# Mutating a minibinder against a DUF7673 protein

The target is a DUF7673 domain-containing protein from Pseudomonadota.

Target sequence: MRHSFPPPQDAPVVAENSSQTPFTQRLLEIRKRQASRPAIEAAGRQALHRLFTVAQGDTGQSRRVAAFLLGCYNGDRFPFDLTDFRSLDFELFDDCMAVLAMDAQPRQEVHLYFENGGQRFEEMAKRHAIPDIWRMNQELRQLKGE

Starting binder sequence: GIEEMAEKLIEEYEKNKEKREVFKRDLGDILELVENYYKLEAMAEISGSEDLEKELEMYEKVLKELIDKLIERIKEN

All structures here are computed, and every reported effect on binding is a prediction rather than a measurement.

1. With tyrosine in place of Glu32 and aspartate in place of Glu55 in the binder, the modelled interaction gets much weaker than in the starting design, the first baseline. No reliable pose emerges. Glu32, on helix 2, forms a salt bridge with target Arg26, while Glu55, on helix 3, hydrogen-bonds to target Thr21 and Thr24. Tyrosine lacks the charge and aspartate has less reach, so either could be responsible.

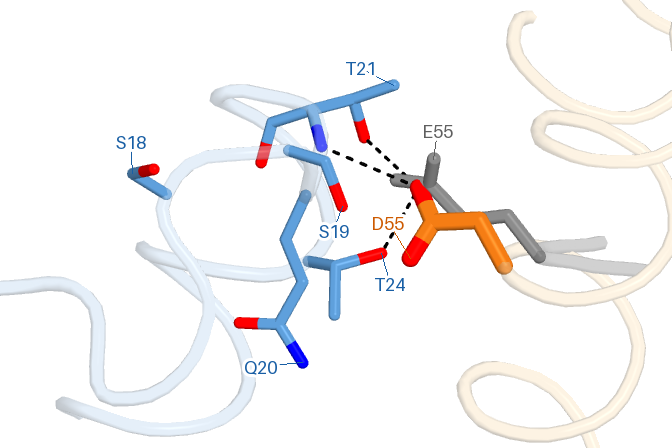
Aspartate in place of binder Glu55 near target Thr21 and Thr24, with the old side chain gray, the new one orange and target residues blue. Dashes in these pictures mark polar contacts in a single prediction; a bond that most other predictions lack is treated as absent in the text.

2. Phenylalanine in place of Leu56, on binder helix 3, makes the modelled interaction far weaker. The mutant cannot be placed with confidence. Leu56 has no persistent target contact, so the interface offers no explanation; the larger ring may disturb the binder's own packing.

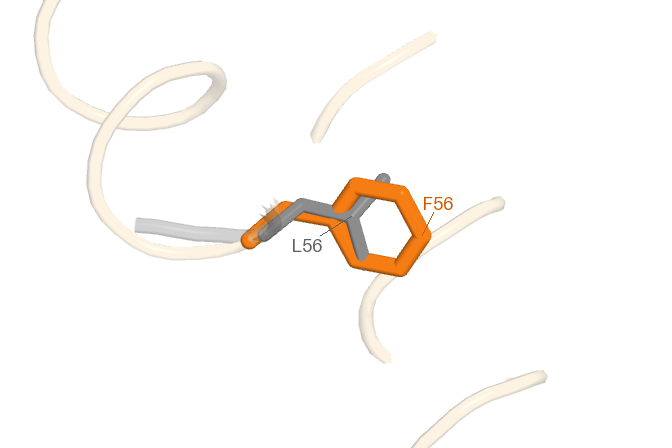
Phenylalanine in place of binder Leu56, overlaid on the baseline pose, with no target residue in range.

3. Glutamate in place of Asp26, on binder helix 2, weakens the modelled interaction sharply and leaves the pose uncertain. Asp26 hydrogen-bonds to Gln105 in a target loop. The charge is unchanged, which suggests that the longer side chain fits poorly in this baseline.

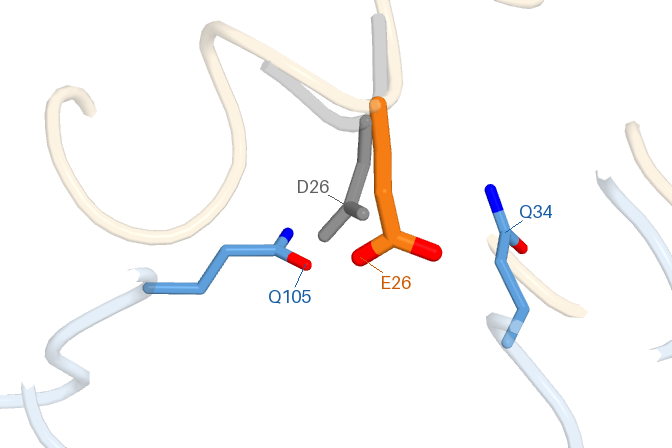
Glutamate in place of binder Asp26, overlaid on the baseline pose beside target Gln34 and Gln105.

4. This mutant has leucine in place of Val22 and glutamate in place of Asp26, both on binder helix 2. The modelled interaction is much weaker, with no dependable pose. Val22 rests against target Arg107 in the baseline. Since Glu26 alone causes a large loss, the result says little about leucine.

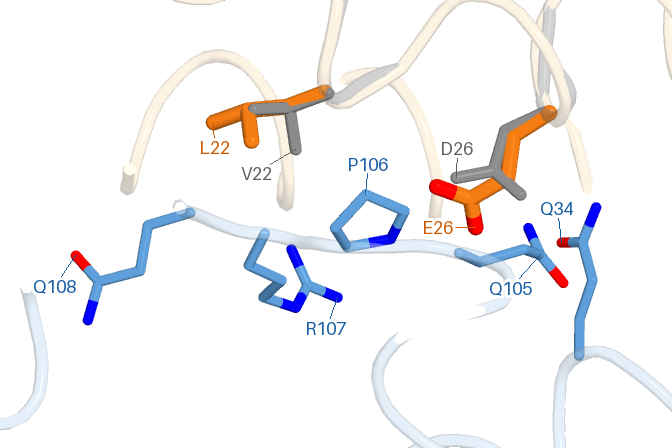
Leucine in place of binder Val22 and glutamate in place of Asp26, overlaid on the baseline pose near target Gln105 to Gln108.

5. Valine in place of Arg25 and lysine in place of Leu52 in the binder give a far weaker modelled interaction and no settled pose. Arg25, on helix 2, lies against target Gln105, which a short valine might not reach. Leu52, on helix 3, only grazes target Thr21, but lysine puts a charge where a hydrophobic group was. The two effects cannot be separated.

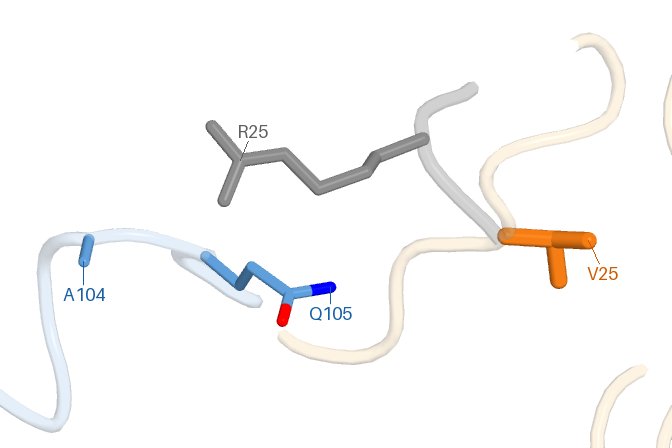
Valine in place of binder Arg25, overlaid on the baseline pose near target Ala104 and Gln105.

6. With alanine in place of binder Glu55, the modelled interaction weakens greatly and the binder has no clear placement. A methyl group cannot reproduce glutamate's hydrogen bonds to target Thr21 and Thr24. This single mutation suggests that those bonds help anchor helix 3.

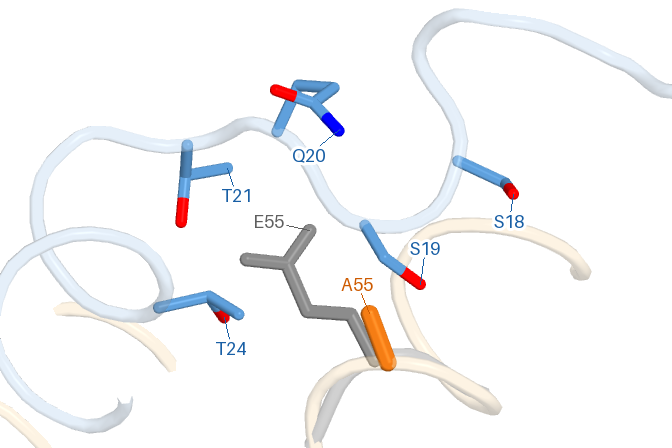
Alanine in place of binder Glu55, overlaid on the baseline pose near target Thr21 and Thr24.

7. With tyrosine in place of Glu21 and glutamine in place of Asn77 in the binder, the modelled interaction gets stronger. This mutant becomes the baseline. Glu21, on helix 2, has no regular target partner, whereas Tyr21 brushes target Pro106, Gln108 and Glu109. At the binder's C-terminus, a faint contact with target Arg107 disappears. The added ring, or the removal of an acid near Glu109, may help, but neither mutation is tested alone.

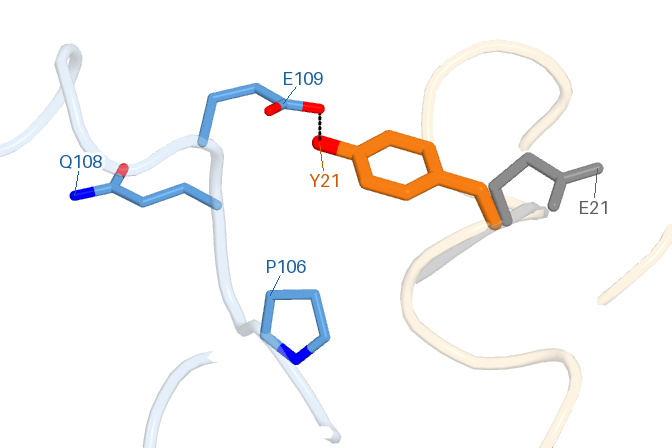
Tyrosine in place of binder Glu21 near target Pro106, Gln108 and Glu109, with the old binder overlaid on the new pose.

8. The binder takes phenylalanine in place of Tyr21, arginine in place of Ser47 and arginine in place of Tyr59. The modelled interaction gets much weaker, and the pose is unresolved. Tyr59, on helix 3, sits against target Phe23, Thr24 and Leu27, a largely hydrophobic patch likely to disfavor a charge. It is the natural suspect, though unproven: position 21 also loses its hydroxyl, and Ser47, without steady target contact, gains bulk and charge.

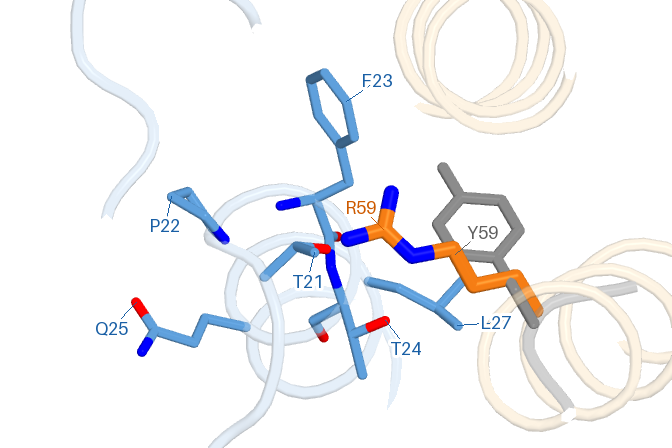
Arginine in place of binder Tyr59, overlaid on the baseline pose near target Phe23, Thr24 and Leu27.

9. Glutamate in place of Asp26 and lysine in place of Glu41, both on binder helix 2, leave the modelled interaction essentially unchanged. The baseline stays. Here Asp26 only skims target Gln105, and Glu26 skims target Gln34 instead; neither residue at position 41 engages the target. Glutamate may cost less than in mutant 3 because this baseline has no firm Asp26 hydrogen bond to lose, although Lys41 could also compensate.

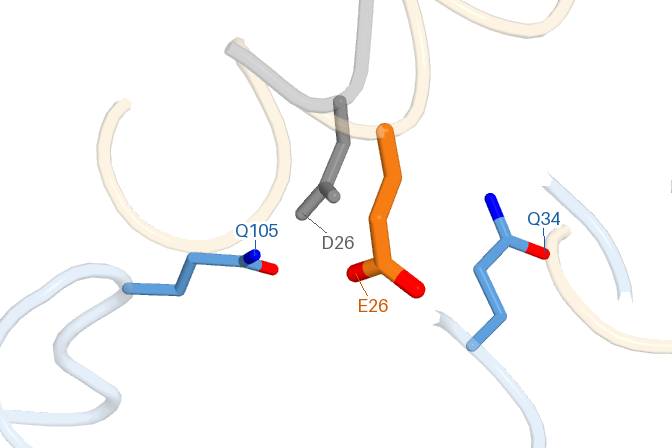
Glutamate in place of binder Asp26, with target Gln34 and Gln105.

10. With aspartate in place of Val22, threonine in place of Leu40 and tyrosine in place of Met58 in the binder, the modelled interaction is far weaker. No trustworthy pose is found. Val22 meets target Arg107, Leu40 lies against target Phe23, and Met58 lightly touches target Gln20 and Thr24. Making the first two more polar may spoil their packing, but the bulkier Tyr58 could contribute too.

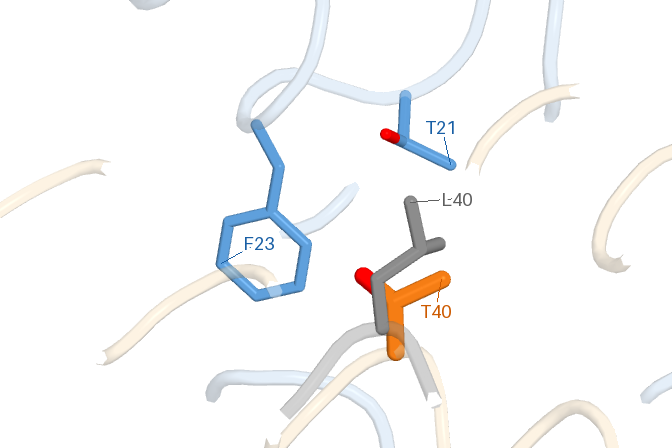
Threonine in place of binder Leu40, overlaid on the baseline pose near target Thr21 and Phe23.

11. Leucine in place of binder Val22 makes the modelled interaction stronger, and the mutation is carried into the new baseline. Valine contacts only target Arg107, while leucine also reaches Pro106 and Gln108. The longer hydrophobic side chain appears to cover this loop better. The gain also points to Glu26 as the problem in mutant 4, though the baseline differs.

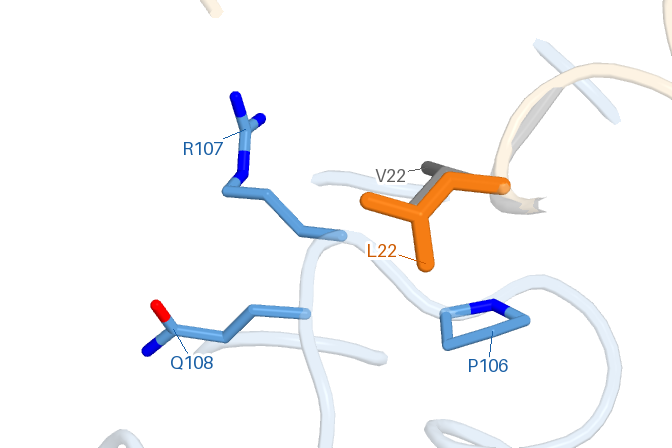
Leucine in place of binder Val22 beside target Pro106, Arg107 and Gln108, with the old binder overlaid on the new pose.

12. Glutamine in place of Glu32, alanine in place of Glu45 and methionine in place of Leu66 in the binder weaken the modelled interaction considerably. The pose shifts. Gln32 hydrogen-bonds to target Arg26 but cannot keep the salt bridge, and binder Asp29 loses its own bridge to that arginine. On helix 3, Met66 gives up leucine's packing against target Arg31, while Ala45 comes faintly into contact with target Arg107. Lost charge pairing and lost packing are both plausible causes.

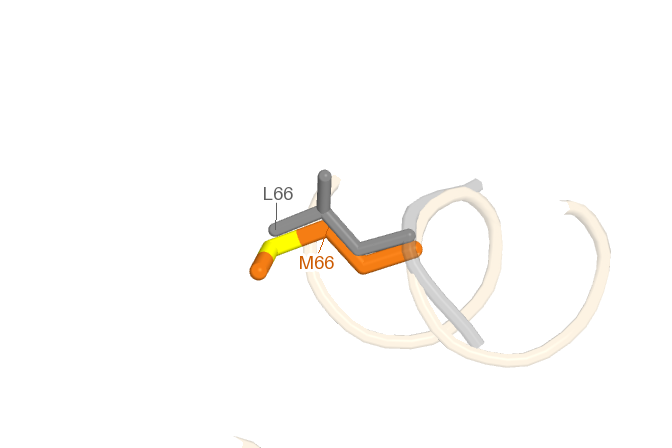
Methionine in place of binder Leu66, with the old binder overlaid on the new pose and no target residue in range.

13. With lysine in place of both Glu45 and Glu57 in the binder, the modelled interaction gets weaker. Neither position, on helices 2 and 3 respectively, holds a target contact before or after, so contacts do not explain the loss. A more positive binder may be less suited to this arginine-rich target surface.

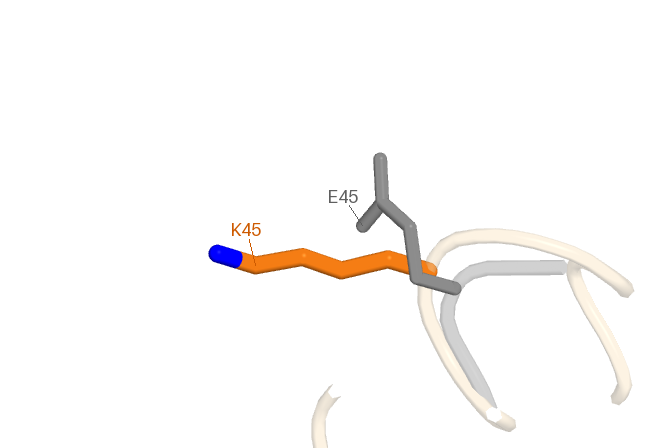
Lysine in place of binder Glu45, with the old binder overlaid on the new pose and no target residue in range.

14. Phenylalanine in place of Glu55 and alanine in place of Glu76, both on binder helix 3, leave the modelled interaction much weaker. Phe55 lies against target Gln20, Phe23 and Thr24, but the hydrogen bonds to Thr21 and Thr24 vanish. The pose moves: binder Leu52 meets target Gln20, while binder Met43 and Tyr59 leave target Phe23, and Tyr59 also leaves Thr24. Position 76 has no lasting contact in either form, so the missing carboxylate at 55 is the likelier cause.

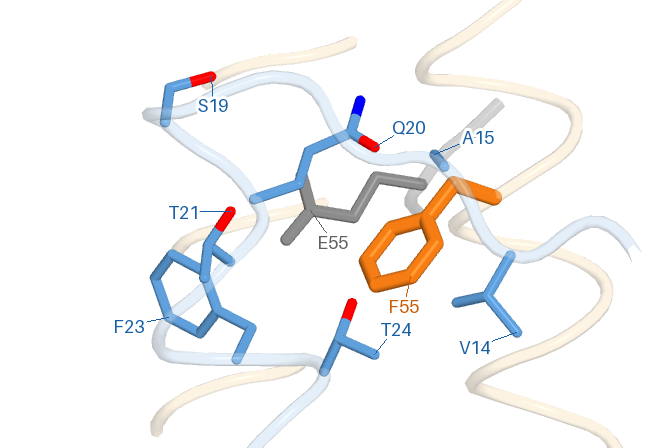
Phenylalanine in place of binder Glu55 near target Gln20, Thr21, Phe23 and Thr24.

15. The binder takes glutamate in place of Asp29, lysine in place of Glu41 and lysine in place of Arg73. The modelled interaction gets stronger, and this mutant becomes the baseline. On helix 2, Asp29 pairs with target Arg26 and touches Ile30; the longer Glu29 instead bridges to Arg33 and hydrogen-bonds to Gln105. On helix 3, Arg73 grazes target Gln34, whereas Lys73 hydrogen-bonds to the backbone of Gln105 and Pro106 and lies against Arg107. Lys41 stays clear of the target. Elsewhere, binder Asp26 switches its hydrogen bond from target Gln34 to Gln105, binder Arg25 escapes the like charge of target Arg33, and binder Leu22 loses target Arg107. The new polar network probably helps, but no mutation can be credited alone.

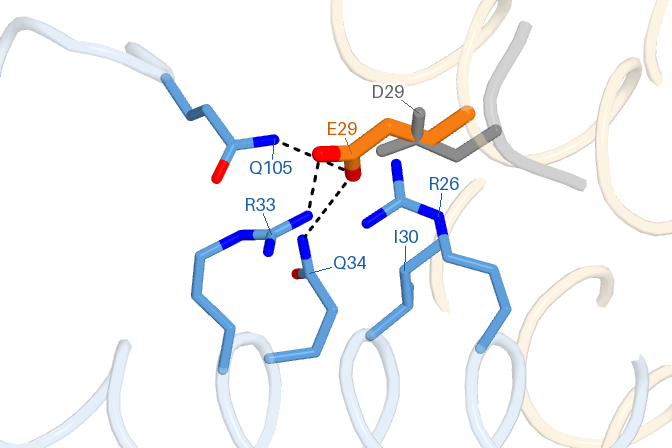
Glutamate in place of binder Asp29 among target Arg26, Ile30, Arg33 and Gln105.

16. With tryptophan in place of Glu32, phenylalanine in place of Leu33 and phenylalanine in place of Leu52 in the binder, the modelled interaction weakens drastically. The pose becomes unreliable. Tryptophan removes the salt bridge to target Arg26, and Phe33 may crowd the site that leucine fills against target Arg26, Leu27 and Ile30. Leu52 has only marginal contact with target Thr21. Any of the three rings could be responsible.

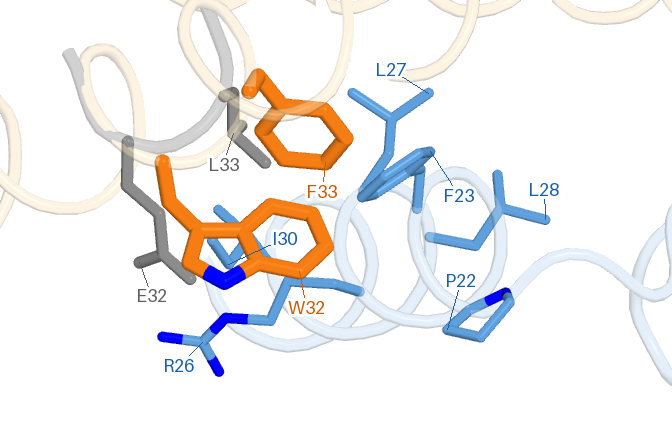
Tryptophan in place of binder Glu32 and phenylalanine in place of Leu33, overlaid on the baseline pose near target Arg26, Leu27 and Ile30.

17. Leucine in place of binder Glu55 makes the modelled interaction far weaker, leaving no credible pose. Leucine is similar in bulk but cannot hydrogen-bond to target Thr21 or Thr24. Together with the aspartate, alanine and phenylalanine mutants, this suggests that the site needs both glutamate's polar tip and its reach.

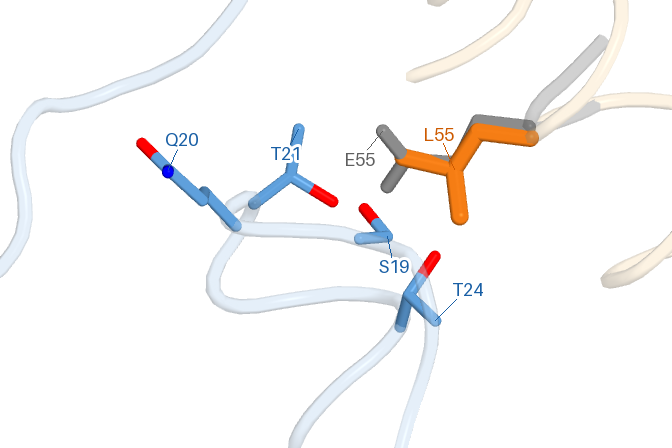
Leucine in place of binder Glu55, overlaid on the baseline pose near target Thr21 and Thr24.

The best design is mutant 15, carrying Tyr21, Leu22, Glu29, Lys41, Lys73 and Gln77. Its modelled interaction is much stronger than that of the starting design, and its interface is confidently predicted.

Final binder sequence: GIEEMAEKLIEEYEKNKEKRYLFKRDLGEILELVENYYKLKAMAEISGSEDLEKELEMYEKVLKELIDKLIEKIKEQ

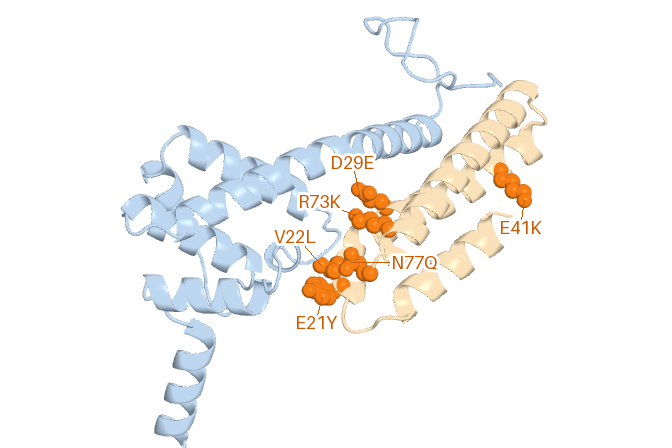
The final complex, with the target pale blue, the binder pale orange and side chains that differ from the start as orange spheres.

The predictions favor a binder that covers the target's hydrophobic helix face and pairs with the polar groups around it. Binder Asn36, Lys39, Leu40, Met43 and Tyr59 surround target Phe23. Binder Leu33, Tyr59 and Val62 cover target Leu27, and Val62 and Leu66 rest against target Arg31. The clearest polar preference is glutamate at binder position 55, facing target Thr21 and Thr24. Glutamates at 29 and 32 complement target Arg33 and Arg26, though neither is tested alone.

At the target loop from Gln105 to Glu109, the predictions favor leucine over valine at binder position 22, with hydrogen-bonding partners nearby. In the final model, binder Tyr21 bonds to target Glu109, Arg25 to the backbone of target Ala104, Asp26 to target Gln105, and Lys73 to the loop backbone. Binder Glu76 and Gln77 engage target Arg107.

The predictions argue against replacing binder Glu55, putting phenylalanine at 56, or lengthening Asp26 where it holds Gln105. Evidence from combined mutations also cautions against removing the charge at 32, enlarging Leu33, making the hydrophobic contacts polar, or turning both Glu45 and Glu57 into lysine.